Engineer: The target is a bacterial (S)-ureidoglycine aminohydrolase cupin domain-containing protein.

Target sequence: MELSKSNLFTWPIWSCKVSEFPWTYGDKESCYLLEGEVIVTTAFEEVKIQAGDFVVFPKGLSCRWNVLNPVRKHYSFG

Starting nanobody, numbered sequentially along the chain: QVQLQESGGGLVQAGDSLRLSCAASGRTSSIDAMGWFRQAPGKEREFVAGISVSDGTTHYADFVKGRFTISRDNVKNTVYLQMNSLKPEDTAVYYCAALSPLSRRVVELYRIYWGQGTQVTVSS

Predicted complex (target, then binder):
């Protein structure tokens, strides 16, 4: 259960200005967005992620990030 | 589209018990899990306890050490946190949280809803 990940708010923070870039996930990544808005485009889907959202990206995923509003997020690999 | 209202906080002495309640309203059928977090002044919000809506499975932070019990009333869409053997270090604002899935394709996306918080103060 996602809530049982008791250390969410102790995870390191990553920030990103408005930008657009490709990314490939070398490991599964879990994120909680504190601020911002991003569209993540993959071969399979397009996902809009905003503040208050918790998101899990699987290992091996190739995508493109389009940061629409500056992002701050907690993140954890594994 | 989910609103959470906590209640039951207050001022108590060390060793006392307190029961928190969190009532969910709105689109409650979308809730996958509910739980409690707490935040003491100058510290990060931390997980306390959680319960799965589908099967009632519970999870607790290590610091709970059997002192707190989470439970849920399916009919009322309400979760409770029974807090026993309270210590001064349990002093915090306690927040109810609800987790609602938005998308479960290759990228898994969830919305976390938060209540306004209820203050628990434990004096020595």
């Amino acid at each position: 259960m996602e809530l049982s990940k008791s250390n969410l708010f102790t995870w390191p923070i990553w920030s990103c200005k408005v930008s657009e870039f490709p990314w490939t996930y070398g490991d599964k990544e879990s994120c909680y967005l504190l601020e911002g808005e991003v569209i993540v485009t993959t071969a399979f889907e397009e996902v809009k992620i905003q503040a208050g959202d918790f998101v899990v990206f699987p290992k091996g995923l190739s995508c493109r990030w389009n940061v629409l509003n500056p992002v701050r997020k907690h993140y954890s690999f594994g | 589209q989910v609103q959470l209202q906590e209640s039951g906080g207050g001022l108590v002495q060390a060793g006392d018990s307190l029961r928190l309640s969190c009532a969910a309203s709105g689109r409650t059928s979308s809730i996958d899990a509910m739980g409690w977090f707490r935040q003491a002044p100058g510290k990060e919000r931390e997980f306390v306890a959680g319960i799965s809506v589908s099967d009632g499975t519970t999870h607790y932070a290590d610091f709970v050490k059997g002192r707190f019990t989470i439970s849920r009333d399916n009919v009322k869409n309400t979760v409770y946190l029974q807090m026993n053997s309270l210590k001064p270090e349990d002093t915090a604002v306690y927040y109810c949280a609800a987790l609602s899935p938005l998308s479960r394709r290759v990228v898994e996306l969830y919305r976390i809803y938060w209540g306004q918080g209820t203050q628990v103060t434990v004096s020595s």

Analyst: All structures and binding effects here are computed, not measured, and may be mistaken.

Engineer: The first candidate changes the binder's CDR3 loop: Arg105 to Gly, Tyr110 to Phe and Ile112 to Leu. On the target, Arg105 pairs with Glu45, Tyr110 lies against Phe54, and Ile112 touches Tyr32 and Phe54.

Analyst: Predicted binding is about the same, so the start remains the working design. Phe110 and Leu112 keep their backbone hydrogen bonds to the target's Phe54 and Gly52. The salt bridge to Glu45 disappears, suggesting it is dispensable here.

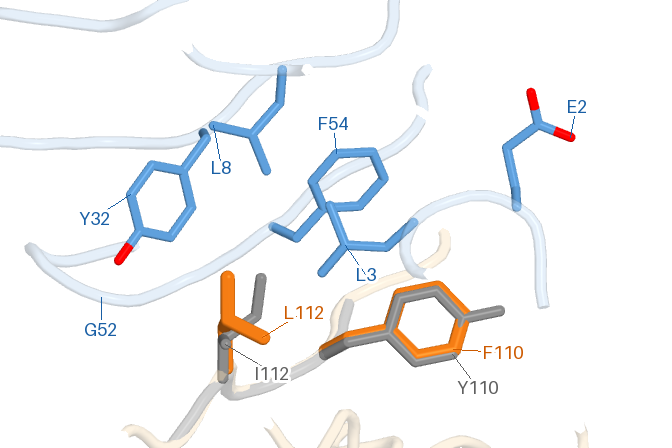
Ile112 to Leu and Tyr110 to Phe, with old side chains gray, new ones orange, and target residues including Tyr32 and Phe54 blue. The close-ups each come from a single predicted structure, whose polar contacts are dashed; the discussion ignores those that don't recur across predictions.

Engineer: What about Asp32 to Leu, Leu109 to Lys and Tyr110 to Phe? Binder Asp32, in CDR1, has no lasting contact, while Leu109 touches the target's Ile49, Asp53 and Val55.

Analyst: The prediction is level again. Lys109 leaves Ile49 but hydrogen-bonds to the target's Lys48 backbone, perhaps an even trade.

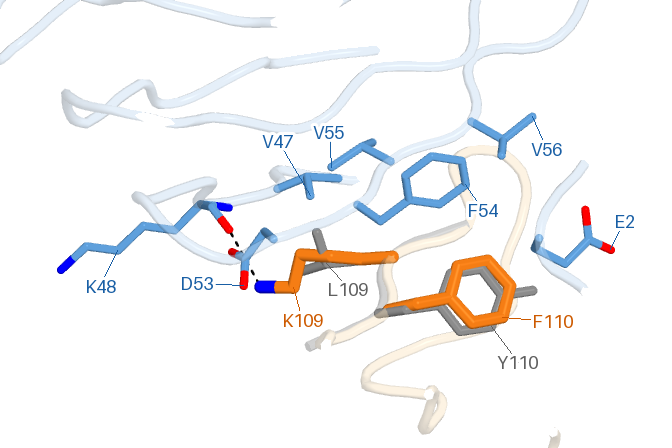
Leu109 to Lys and Tyr110 to Phe, near target Lys48, Asp53 and Phe54.

Engineer: Next come Ala33 to Tyr, Val107 to Glu and Tyr110 to Leu. Ala33 touches the target's Met1. Val107 rests against its Glu45, Val47 and Phe57, with a backbone hydrogen bond to Glu45.

Analyst: This candidate is predicted to bind far worse. Glu107 shifts to the target's Val56 and Pro58, while the other edits keep their contacts. A charge probably suits the greasy Val47 and Phe57 patch poorly, though that edit isn't isolated.

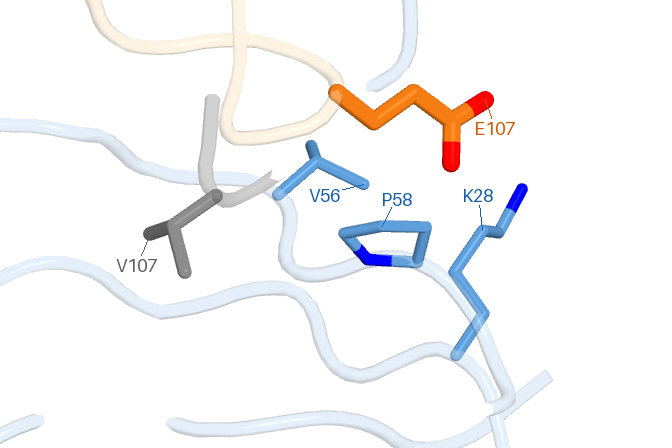
Val107 to Glu near target Val56 and Pro58, with the old binder laid onto the new pose.

Engineer: And Val106 to Thr with Glu108 to Asp? Val106 touches the target's Phe44 and Pro58, and Glu108 bonds backbone to backbone with its Val56.

Analyst: They make no real difference in the prediction. Thr106 stays against Phe44 and adds hydrogen bonds to the target's Thr42 and Glu45, while Asp108 keeps the backbone bond. Similar shape and preserved charge may explain the tolerance.

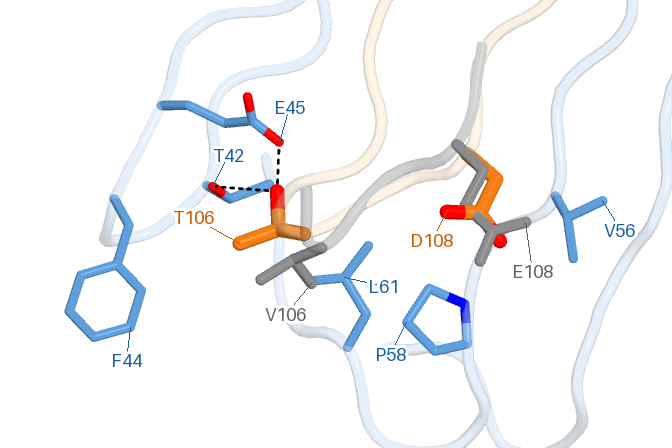
Val106 to Thr and Glu108 to Asp, beside target Thr42, Phe44 and Val56.

Engineer: Take Asp32 to Asn, Glu108 to Ile and Arg111 to Tyr. Arg111 forms a salt bridge with the target's Asp53.

Analyst: That comes out far behind in the prediction. Ile108 keeps its backbone bond and Asn32 makes no contact, but Tyr111 lies against the target's Gly52 and gives up Asp53. Losing that pairing may contribute, as may removing the charge at 108.

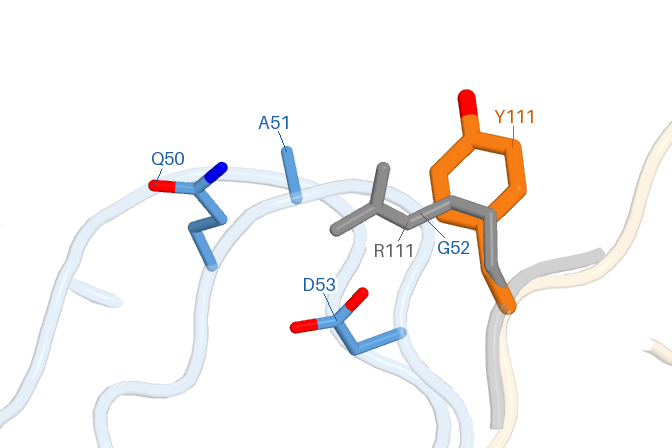
Arg111 to Tyr, near target Gly52 and Asp53.

Engineer: How about Gly50 to Pro, Arg104 to Tyr and Leu109 to Gln? Gly50, in CDR2, only grazes the target's Met1, and Arg104 has no regular partner.

Analyst: Predicted binding is essentially unchanged. Tyr104 reaches the target's Glu45 and Val47, Gln109 hydrogen-bonds to its Asp53 and Lys48 backbone, and Pro50 brushes Ser4. Added contacts need not bring a gain.

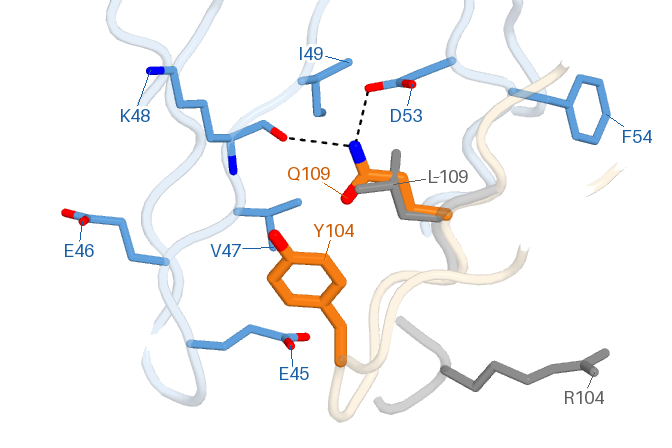
Leu109 to Gln and Arg104 to Tyr, beside target Glu45, Val47, Lys48 and Asp53.

Engineer: Consider Glu108 to Trp and Ile112 to Glu. Glu108 holds the target's Val56 by the backbone, and Ile112 sits against its aromatic Tyr32 and Phe54.

Analyst: The pair is predicted to bind much worse. Glu112 gains a salt bridge with the target's Lys5 and a hydrogen bond to Tyr32, but loses Phe54. Putting charge among those rings may be costly, although this candidate also removes the acid at 108.

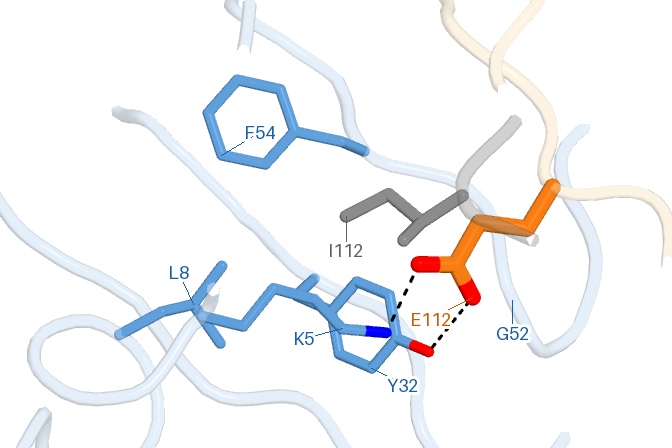
Ile112 to Glu, among target Lys5, Tyr32 and Phe54.

Engineer: What of Val107 to Phe and Arg111 to Lys, where the old residues meet the target's Val47 patch and Asp53 respectively?

Analyst: It falls behind in the prediction. Phe107 touches more of the target, including Ile49 and Val55, but loses the backbone bond to Glu45. Lys111 only skims Asp53. Either loss could outweigh the extra packing.

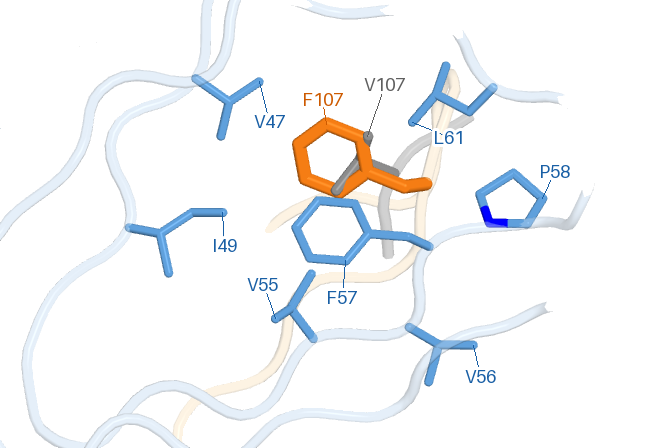
Val107 to Phe, near target Val47, Ile49, Val55 and Phe57.

Engineer: Now Tyr110 to Val and Arg111 to Asn, replacing the ring against target Phe54 and the charge paired with Asp53.

Analyst: Binding is predicted to be worse. Val110 keeps only the backbone bond to Phe54, and Asn111 offers Asp53 a neutral hydrogen bond. That may not repay the lost packing and salt bridge.

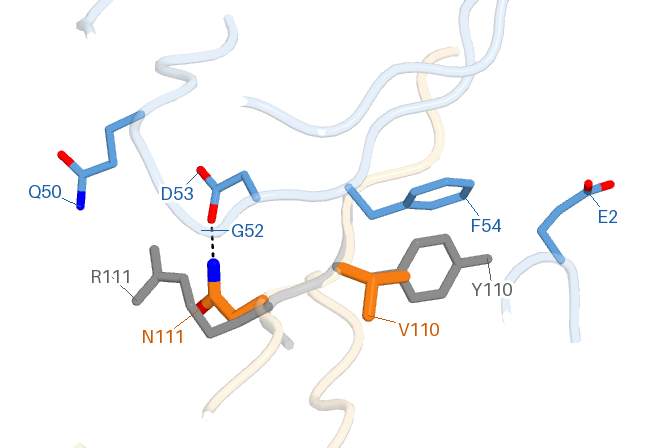
Tyr110 to Val and Arg111 to Asn, beside target Asp53 and Phe54.

Engineer: Then Ala33 to Tyr, Tyr110 to Val and Arg111 to His? The old residues meet the target's Met1, Phe54 and Asp53 respectively.

Analyst: This comes out ahead in the prediction and becomes the working design. His111 hydrogen-bonds to Asp53 and to the target's Gly52 backbone, and nestles against Gly52. Tyr33 just brushes target Ser4. The previous candidate also has Val110, so the difference between them lies with His111, Tyr33 or both; the contacts point toward histidine.

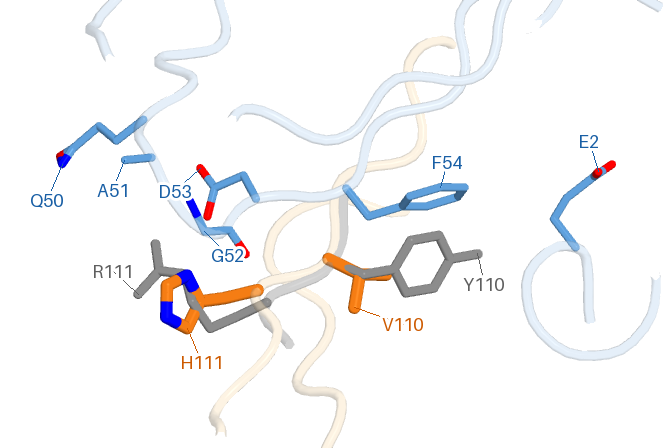
Arg111 to His and Tyr110 to Val, beside target Gly52, Asp53 and Phe54.

Engineer: From there, what about Tyr33 to Ile, Ser103 to Gly and Ile112 to Leu? Ser103 hydrogen-bonds to the target's Glu45, and Ile112 still touches its Tyr32 and Phe54.

Analyst: The candidate is predicted to bind worse. Ile33 reaches target Leu3, but Gly103 loses Glu45 and Leu112 loses Phe54. Leucine was tolerated earlier, so the cause is unclear; glycine may loosen the loop.

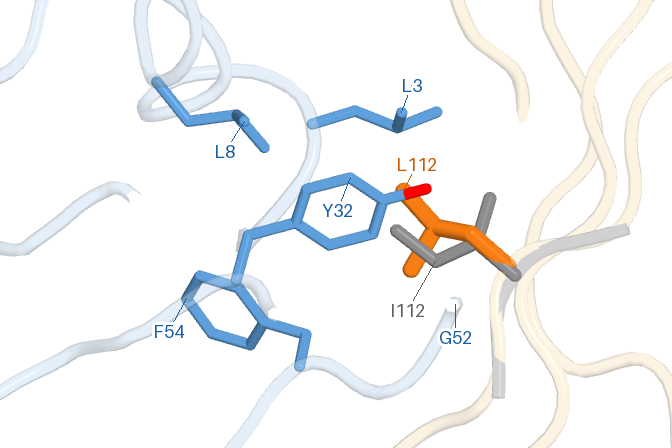
Ile112 to Leu, near target Tyr32 and Phe54.

Engineer: Suppose we have Leu109 to Lys, Val110 to Tyr and Ile112 to Leu. Leu109 touches the target's Ile49, Asp53 and Val55, while Val110 holds Phe54 only by the backbone.

Analyst: In the prediction, it comes out behind. Tyr110 regains side-chain contact with Phe54, but Leu112 loses it. Lys109 bonds to the target's Lys48 backbone while leaving Ile49 and Val55. Reduced nonpolar packing may be responsible.

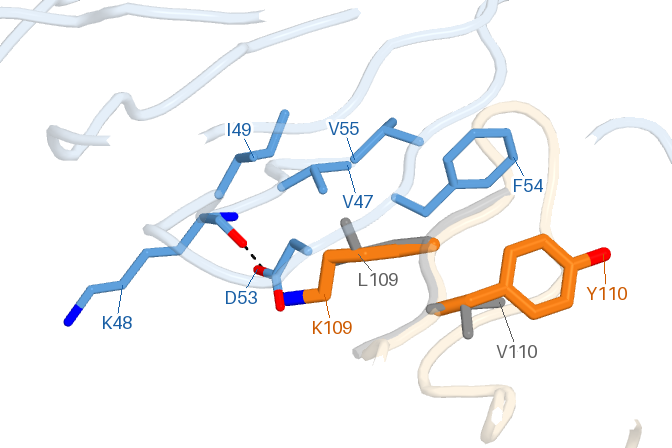
Leu109 to Lys and Val110 to Tyr, near target Lys48, Asp53 and Phe54.

Engineer: And Leu102 to His with Ser103 to Lys, both in CDR3? Leu102 grazes the target's Asp53, and Ser103 bonds to its Glu45.

Analyst: This pair is predicted to bind better and joins the working design. Neither new residue holds a lasting contact. Binder Val106 gains packing against target Glu45 and Val107 reaches Val55, while Leu109 keeps only Asp53. The contacts don't explain the gain, though loop shape or added positive charge near acidic residues might.

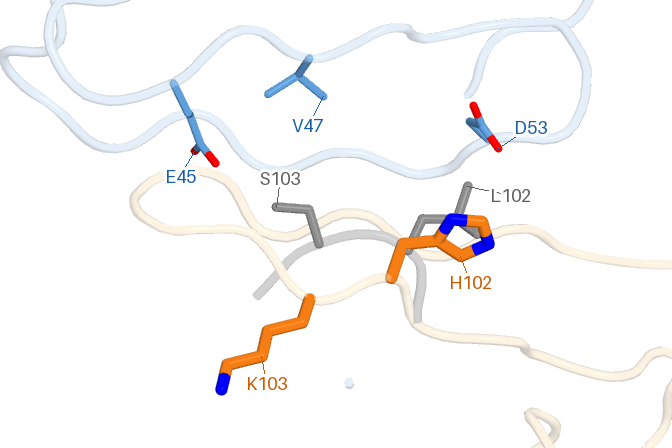
Ser103 to Lys and Leu102 to His, with target Glu45, Val47 and Asp53.

Engineer: What about His59 to Thr and Leu109 to Lys? His59, in CDR2, now has no regular contact, and Leu109 touches the target's Asp53.

Analyst: The prediction puts it behind. Thr59 touches target Ser4, and Lys109 gains an Asp53 salt bridge and a bond to the Lys48 backbone. However, binder Leu99, Val106 and Val107 all lose some packing, which may cost more.

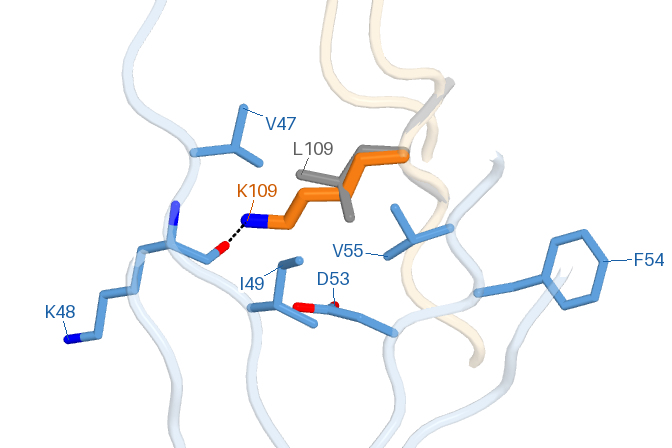
Leu109 to Lys, beside target Lys48 and Asp53.

Engineer: Next are Leu109 to Phe and Ile112 to Trp. The old side chains touch the target's Asp53 and Tyr32 respectively.

Analyst: They come out about even in the prediction and aren't kept. Phe109 adds the target's Val47 and Val55, and Trp112 adds Leu8 and Phe54. Both sites seem to have room, but binder His111 loses its bond to Gly52, possibly cancelling any benefit.

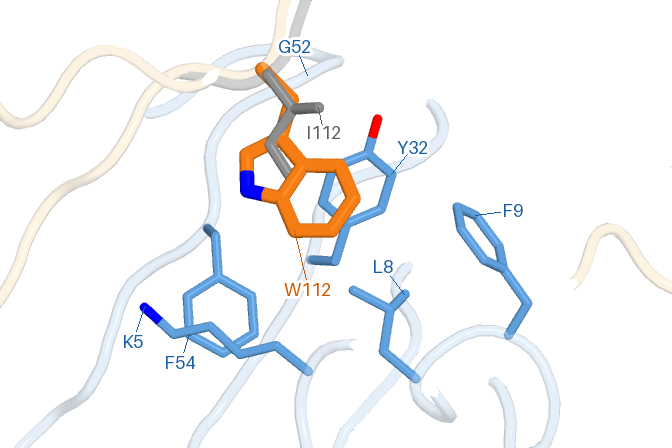
Ile112 to Trp, among target Leu8, Tyr32 and Phe54.

Engineer: Take Tyr33 to Leu, Arg104 to Ile and Val106 to Ile. On the target, Tyr33 now grazes Leu3, Arg104 lies along Glu45 and Val47, and Val106 touches Phe44 and Glu45.

Analyst: Those edits are predicted to bind worse. Leu33 makes no contact, Ile104 keeps only Val47, and Ile106 trades packing against Glu45 for target Pro58. Removing a positive side chain beside Glu45 may contribute.

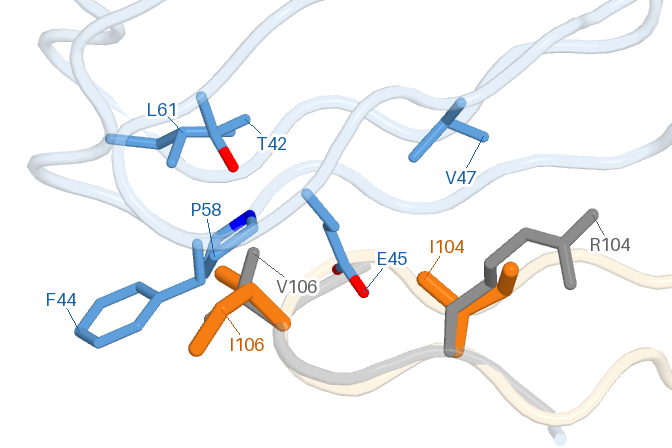
Val106 to Ile and Arg104 to Ile, near target Phe44, Glu45, Val47 and Pro58.

Engineer: How about Val106 to Asn, Leu109 to Phe and Ile112 to Leu? The old residues meet the target's Phe44, Asp53 and Tyr32 respectively.

Analyst: It comes out behind the working design in the prediction. Asn106 hydrogen-bonds to target Thr42, Phe109 reaches Val47 and Val55, and Leu112 adds Leu3. Yet binder Val107 loses its backbone bond to Glu45, a plausible cost.

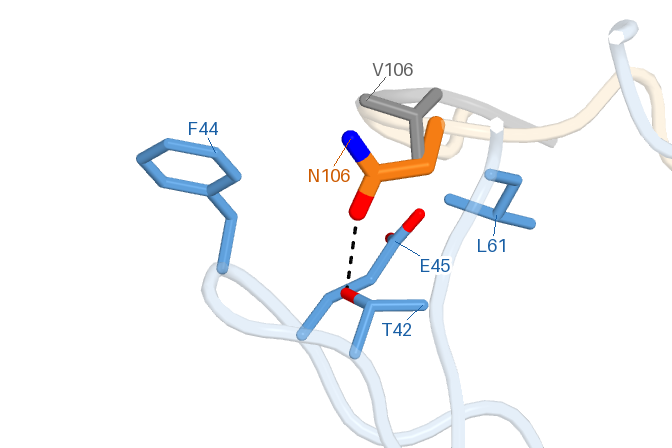
Val106 to Asn, beside target Thr42, Phe44 and Glu45.

Engineer: And Leu99 to Asp with Val110 to Pro? Leu99, in CDR3, rests against the target's Met1 and Leu3, and Val110 bonds to its Phe54 backbone.

Analyst: Predicted binding is far worse, and the pose is too uncertain to assign contacts. Proline lacks the backbone NH used in strand pairing, and aspartate puts charge against greasy residues. Either could disrupt the interface.

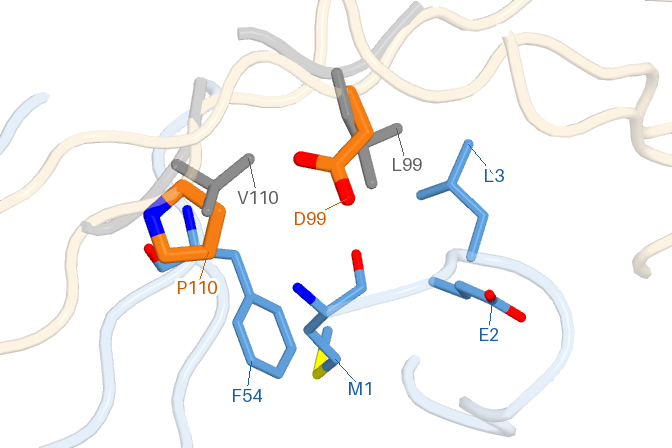
Val110 to Pro and Leu99 to Asp, with target Met1, Leu3 and Phe54.

Engineer: What of Val106 to Glu, Leu109 to Met and Ile112 to Ser? Again the old residues touch the target's Phe44, Asp53 and Tyr32.

Analyst: This is predicted to bind worse. Glu106 bonds to target Thr42 but sits near the like-charged Glu45. Met109 adds Val47, Ser112 swaps packing against Tyr32 for hydrogen bonding, and binder His111 loses its Gly52 bond. Repulsion and lost packing are likely contributors.

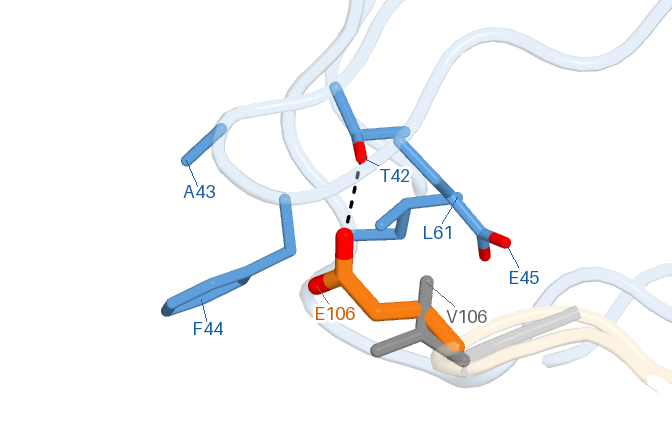
Val106 to Glu, near target Thr42, Phe44 and Glu45.

Engineer: Which design is best overall?

Analyst: The working design carrying Ala33 to Tyr, Leu102 to His, Ser103 to Lys, Tyr110 to Val and Arg111 to His. It is predicted to bind far better than the start, with a confidently modelled interface.

Final sequence: QVQLQESGGGLVQAGDSLRLSCAASGRTSSIDYMGWFRQAPGKEREFVAGISVSDGTTHYADFVKGRFTISRDNVKNTVYLQMNSLKPEDTAVYYCAALSPHKRRVVELVHIYWGQGTQVTVSS

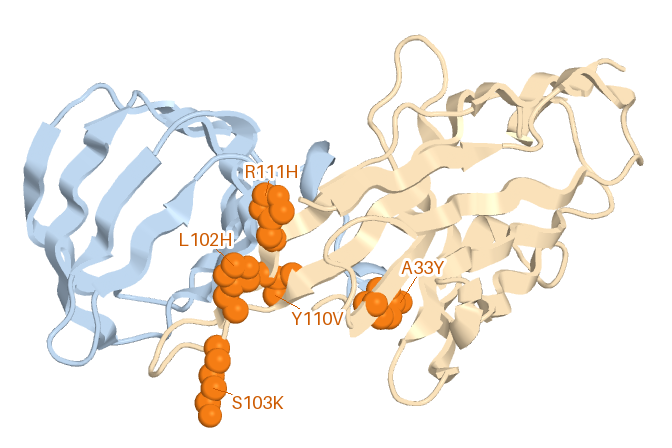
The final complex, with the target pale blue, the binder pale orange and side chains that differ from the start as orange spheres.

Engineer: So what does this target want from a binder?

Analyst: The predictions favor a CDR3 that pairs like a strand, with the backbones of binder 108, 110 and 112 bonding to the target's Val56, Phe54 and Gly52, and those of 105 to 107 holding Glu45. Around it, binder Leu99 covers target Met1 and Leu3, while framework Phe37, Arg45 and Trp114 cover Phe9.

On the binder, they favor valine at 107, valine or threonine at 106, an acid at 108, histidine at 111 and a nonpolar side chain at 112. Position 110 needs no ring, 109 is tolerant only in some combinations, and His102 with Lys103 helps as a pair. Since edits come in groups, each preference is an inference. The predictions argue against acids at 99, 106, 107 or 112, proline in the pairing strand, and extra side-chain contacts bought at the expense of backbone hydrogen bonds.